Client: The target is L-carnitine dehydrogenase from Alphaproteobacteria, with this sequence: MTPDTPDTLEPHQETALPDWVDYNGHMNVAYYVMVFDHGTDKLFDHIGLGKDYREQTGQSVFVVESHVTYEHEVHAGDGLRVTSLILGHDDKRLHVFHHMHRTENNALAATNELMFLHVDLAARRSATFPEDAVRRIEALTKAQSALPPPQAGRAIGLKAKGSATG

The starting design is a minibinder of 79 residues: GFYTVKMIKEYIEVAGKKYTVFSVLYIDEEDPKDVDVFVLFIDENGKVHMKSKNVYNKTLDELWEIAEELKSEIEEELS

Here is the predicted structure of the unmutated complex.
């Protein structure tokens, strides 16, 4: 057996830079989006829906809905760790939950719950996931099933097409 | 706090340089008419070029138009 992709996903890690903080020393909310997206990129590379996939196929994923909670401020020099869980999928959509922790003390800094939609860019229409991606999504979901579930689904679900409320 | 976030991620080339670009709407759940619009261009070295605007009582179409305006402003500065 020669697996091309491991079943588990390593967390994304990076350090908050001085340019990311405001005059109070707190990381600006936009950089939370960026750091969470780095976690999303790592997840999508793992399941075969990342940049190379887009370049090769003209198909990609877009965020349909996202919710963010801010639990603790982040300062310049803080280590950040993003863990990414798949909560579910259907033939065109993927439900993801990220946690951002500060690496020094494992304090939860923020969470990000997202629903992604798979799209054919040229046709400008939603499209079913390729079979290979579904296999990788299912493998990762299975590998993660032994973990405690996050607090998810507050405003996002698999049937949330045009029904999200804030 | 709690925010509903809408965003578009794309890859744009300006003056021969490649950028990852986020257009982001931060919708305050306590007052959903109060929206922060952000656009970020991130170059290959991780440097961020950002513009933002706080707006009130705009339609979703108007919010995305504002994001396009901010994006165009950054593109012009990077040209």

How does it sit on the target?

Consultant: It presents a beta sheet, whose first strand pairs with a target strand through backbone hydrogen bonds, from binder Y3 to target V68 and from binder V5 to target S66. Farther along, binder K9 forms salt bridges with target D37 and D41. The binder's other strands lay F22, V24, Y26, F38, L40, I42 and V48 against a helical stretch of the target running from V29 to D37. All the structures and binding effects we discuss are computed predictions, not measurements.

Client: The first round is G1M. What happens at the binder's tip, where the glycine only grazes target V68, T69 and Y70?

Consultant: The swap is predicted to be harmless, with no real gain. Methionine skims the same residues, apparently finding no pocket to fill. The starting design remains our reference, the best so far, against which each swap is judged.

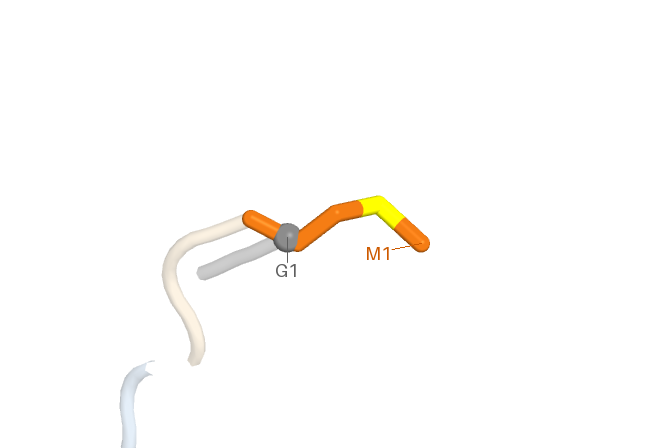
Binder swap G1M, with the old residue in gray and the new in orange; target residues, blue in close-ups, are too distant to be drawn here. Throughout, dashed lines are the polar contacts of just the one model drawn; some don't hold up in repeat predictions, and the text doesn't count them.

Client: What about G1R, which puts a charge at that same lightly touching position?

Consultant: It comes out level in the prediction, so the reference stands. Arginine stays as marginal as glycine, while binder K9 loses its close fit against target D37. Neither a greasy nor a charged side chain seems to have much to do here.

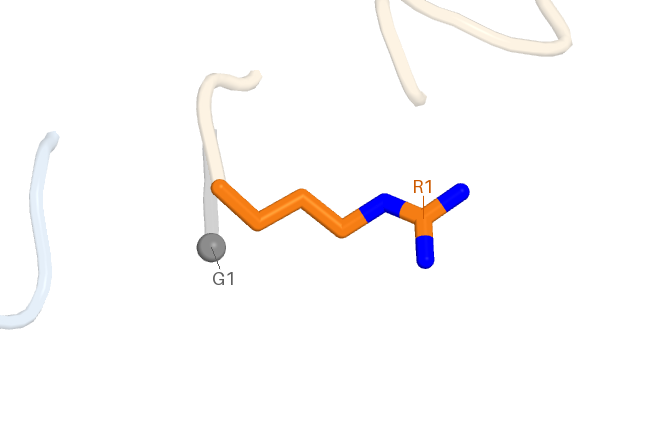
Binder swap G1R, with no target residue near enough to be shown.

Client: Binder Y26, on the second strand, rests against target V29 and Y70 and hydrogen bonds to Y70. How does Y26F fare?

Consultant: It is about equal by the score and is not kept. Without the hydroxyl, the ring still meets V29 but loses both the bond and the packing with Y70. Elsewhere, binder V5 reaches target V33 and binder L40 reaches target Y31. Either the hydrogen bond is worth little or those contacts offset it.

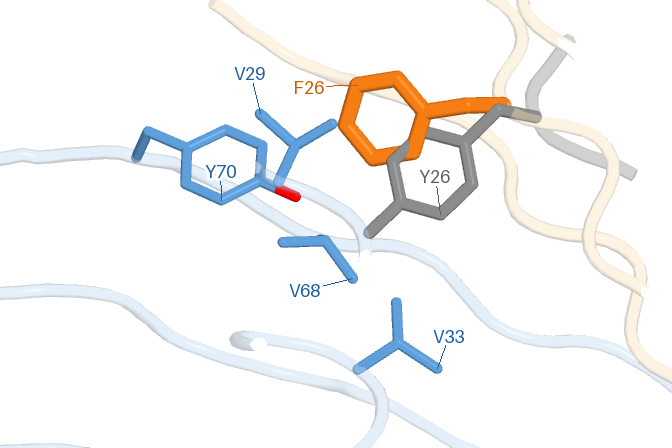
Binder swap Y26F beside target V29, V33, V68 and Y70.

Client: Binder V5 lies against target S66 and V68, with its backbone bonded to S66. What does V5I do?

Consultant: The prediction is essentially unchanged, and valine stays. Isoleucine keeps the same bond and neighbors. Both are beta-branched residues well suited to a strand, and the extra carbon appears to add nothing useful.

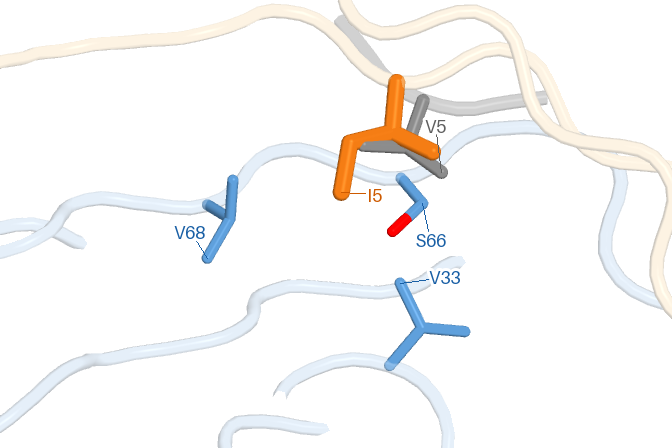
Binder swap V5I with target V33, S66 and V68.

Client: On the same strand, binder Y11 leans on target R54. And if we take Y11L?

Consultant: That is predicted to be harmless, though it does not displace the reference. The shorter leucine only brushes R54, which suggests that the contact between ring and arginine carries little of the interface.

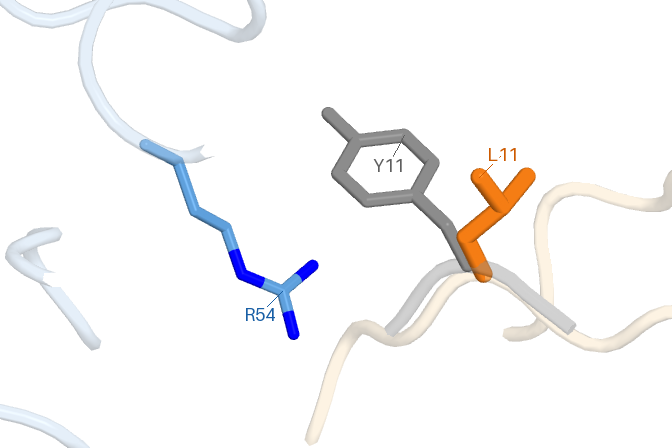
Binder swap Y11L next to target R54.

Client: V5N puts a polar side chain where the binder's valine meets target S66 and V68. What is the result?

Consultant: Another tie by the score, leaving the reference as it is. Asparagine retains both contacts and the backbone bond, although binder Y26 loses its hydrogen bond to target Y70. Strand pairing uses main-chain atoms, which may explain the tolerance.

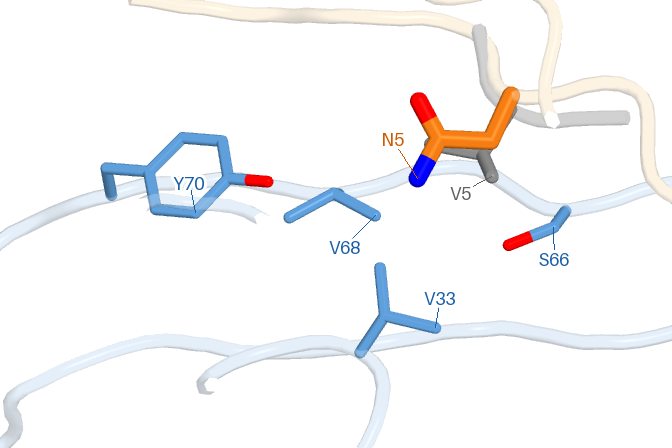
Binder swap V5N among target V33, S66, V68 and Y70.

Client: Binder V24, on the second strand, touches V33 in the target helix. How does V24L compare?

Consultant: It comes out ahead in the prediction and becomes the reference. Leucine keeps V33 and extends to target A30. Elsewhere, binder Y11 gains a hydrogen bond to target R54 and binder M50 meets target N28, while binder K9 fits less closely against target D37. Alanine's small side chain leaves room on a helix surface, and the longer leucine probably fills it with nonpolar contact.

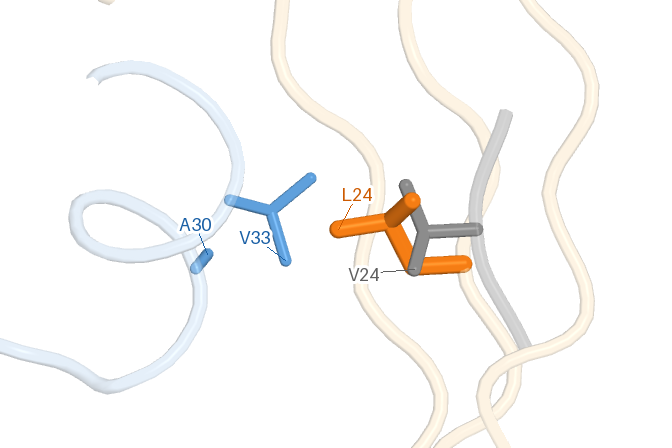
Binder swap V24L facing target A30 and V33.

Client: In this new reference, binder F2 lies over H67 and T69 on the target strand. What comes of F2M?

Consultant: It is neither superior nor inferior by the score, so phenylalanine stays. Methionine holds T69 but lets go of H67, which now hydrogen bonds to binder E29. Binder K9 also settles back against target D37. These small exchanges may simply cancel.

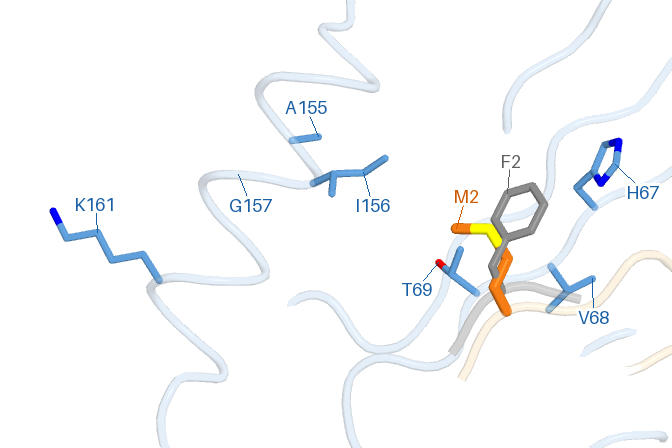
Binder swap F2M with nearby target residues, including H67, V68, T69 and A155.

Client: Next is K9S, at the first-strand lysine that forms salt bridges with target D37 and D41.

Consultant: This is predicted to be very harmful, and lysine is retained. The variant cannot be placed on the target with any confidence, so its contacts are unknown. Serine is short and uncharged, and the likely cause is the loss of a positive charge that reaches both aspartates and helps to position the sheet.

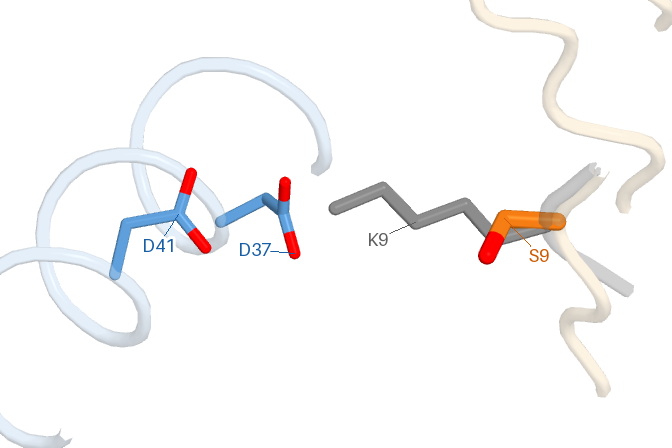
Binder swap K9S, laid onto the earlier design's pose, with target D37 and D41.

Client: On the third strand, binder L40 sits against target A30. How does L40Y do?

Consultant: It is inferior by the score and is dropped. Tyrosine still meets A30 but gains no partner, and binder M50 loses target N28. A rigid ring with a polar tip may fit this nonpolar stretch of helix less well than leucine.

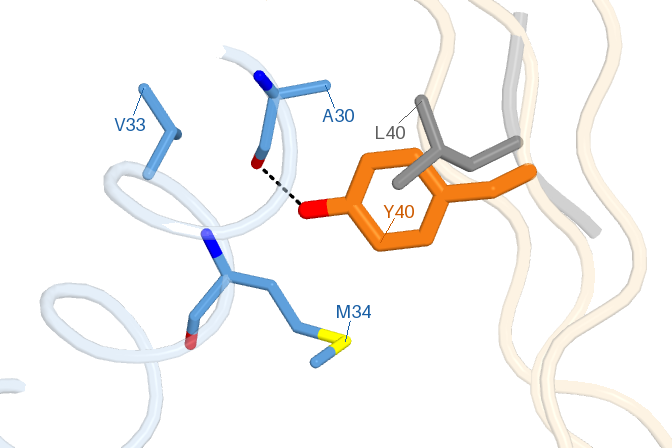
Binder swap L40Y opposite target A30, V33 and M34.

Client: Binder M50, on the fourth strand, touches N28 in a target loop. What about M50L?

Consultant: The prediction hardly moves, and methionine remains. Leucine makes only glancing contact with target N28, A30 and Y31, and the hydrogen bond from binder Y11 to target R54 disappears. The N28 contact and that bond both arrived with V24L, so their painless loss hints that its benefit lies in the leucine's own packing.

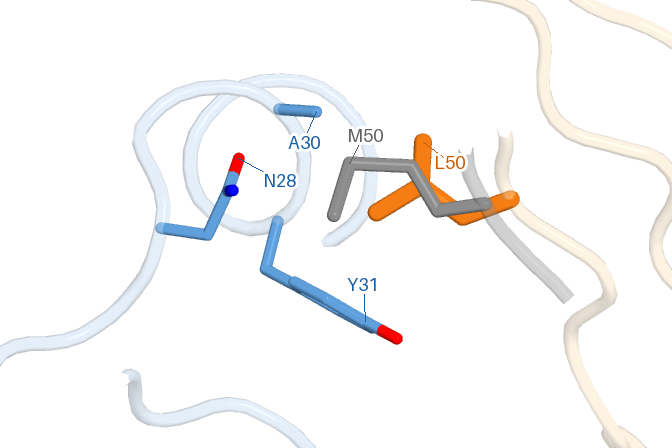
Binder swap M50L near target N28, A30 and Y31.

Client: Back at the binder leucine that faces target A30, what does L40W give?

Consultant: It comes out behind in the prediction, so L40 stays. Tryptophan spreads across target A30, V33 and M34, but binder L24 loses its hold on A30. With tyrosine also falling short, the reasonable inference is that large aromatics here disturb their neighbors' fit. A side chain can touch more of the target and still make a poorer design.

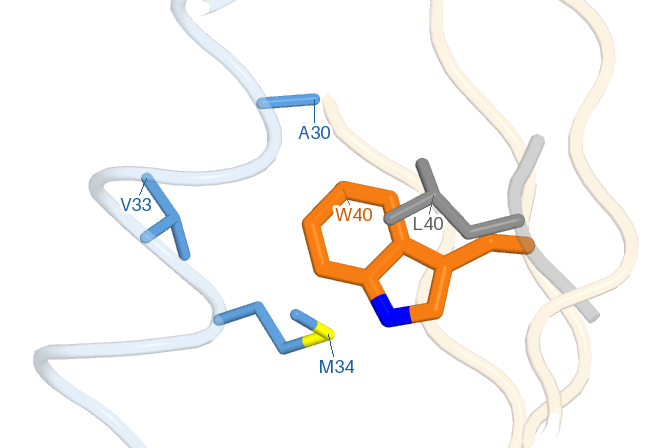
Binder swap L40W with target A30, V33 and M34.

Client: In the reference, binder V5 contacts target V68 and keeps its backbone bond to S66. How does V5M turn out?

Consultant: It is predicted to be harmless and is not carried forward. Methionine trades V68 for target V33 and S66, with the backbone bond intact. Binder K9 regains its packing with target D37, and binder Y11 loses its bond to target R54. Isoleucine, asparagine and methionine all preserve the strand pairing, which seems to matter more here than the side chain.

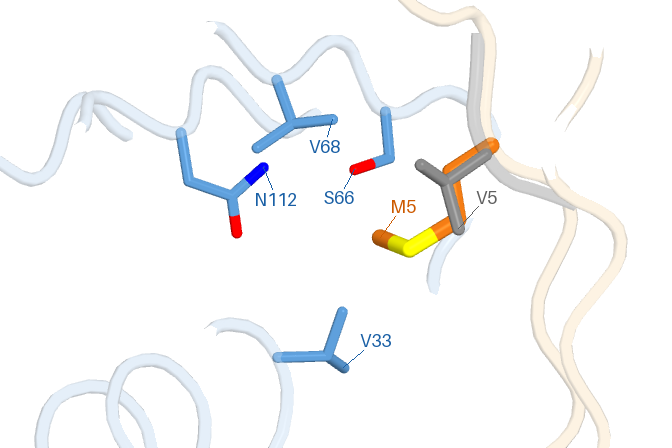
Binder swap V5M among target V33, S66, V68 and N112.

Client: Binder F22, on the second strand, rests its ring against target D37. What happens with F22L?

Consultant: It is far superior by the score and joins V24L in the reference. Leucine keeps D37 and adds target M34. Binder L40 now reaches M34 too, and binder K9 closes against D37. Binder F2 loses target T69, binder M50 loses target N28, and the bond from binder Y11 to target R54 goes. An aromatic face is a poor partner for a carboxylate, and the smaller leucine plausibly lets the sheet settle around the nonpolar M34.

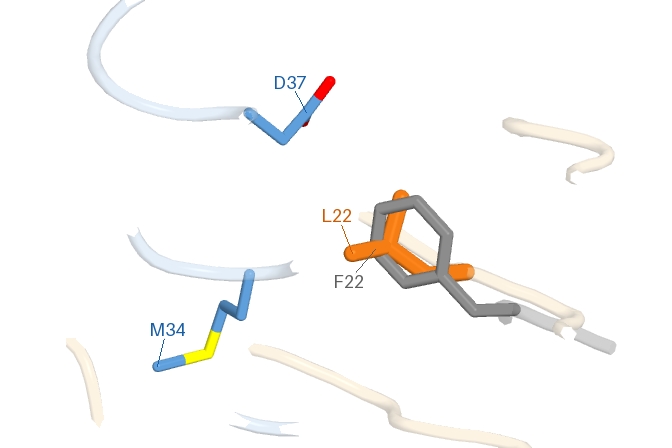
Binder swap F22L beside target M34 and D37.

Client: Binder Y26 now touches target V29, A30, V33 and Y70, with hydrogen bonds to Y70 and the backbone of V29. What is the effect of Y26M?

Consultant: The swap is predicted to be helpful, and this variant becomes the reference. Methionine keeps V29, V33 and Y70 while giving up A30 and the hydrogen bonds. Binder G1 gains a backbone bond to target Y70, and binder F2 picks up target T69 and R154. Removing the hydroxyl with Y26F makes no difference, albeit in an earlier reference, so the gain may come from replacing the ring with a flexible chain that lets the strand pairing extend.

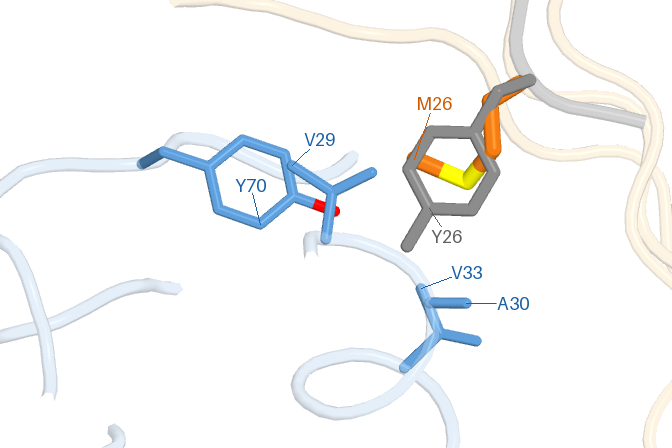
Binder swap Y26M with target V29, A30, V33 and Y70.

Client: Which design is best overall?

Consultant: The one carrying V24L, F22L and Y26M. It comes out far ahead of the start in the prediction, and its interface is modelled with confidence.

Its sequence is: GFYTVKMIKEYIEVAGKKYTVLSLLMIDEEDPKDVDVFVLFIDENGKVHMKSKNVYNKTLDELWEIAEELKSEIEEELS

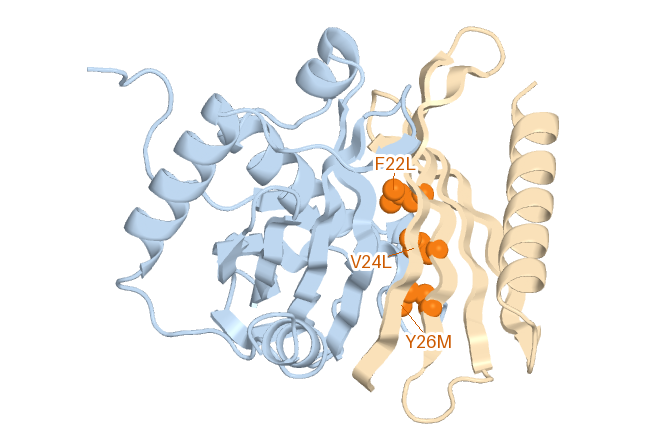
The whole final complex, with the target in pale blue, the binder in pale orange and the side chains that differ from the start as orange spheres.

Client: So what does this target want from a binder?

Consultant: The predictions favor an edge strand whose backbone pairs with target S66, V68 and Y70 through binder positions 5, 3 and 1. They also favor a long, positive side chain at binder position 9, where lysine meets target D37 and D41. The side chains tried at binder positions 1, 2, 5, 11 and 50 make little difference.

Against the target's V29, A30, V33 and M34, they favor medium-sized nonpolar side chains: leucine at binder positions 22, 24 and 40, and methionine at 26. Valine appears a little short at 24, while the aromatic rings tried at 22, 26 and 40 appear too bulky or rigid. For predicted binding, avoid crowding that helix with rings at those positions, and above all avoid trading binder K9 for a short, neutral residue.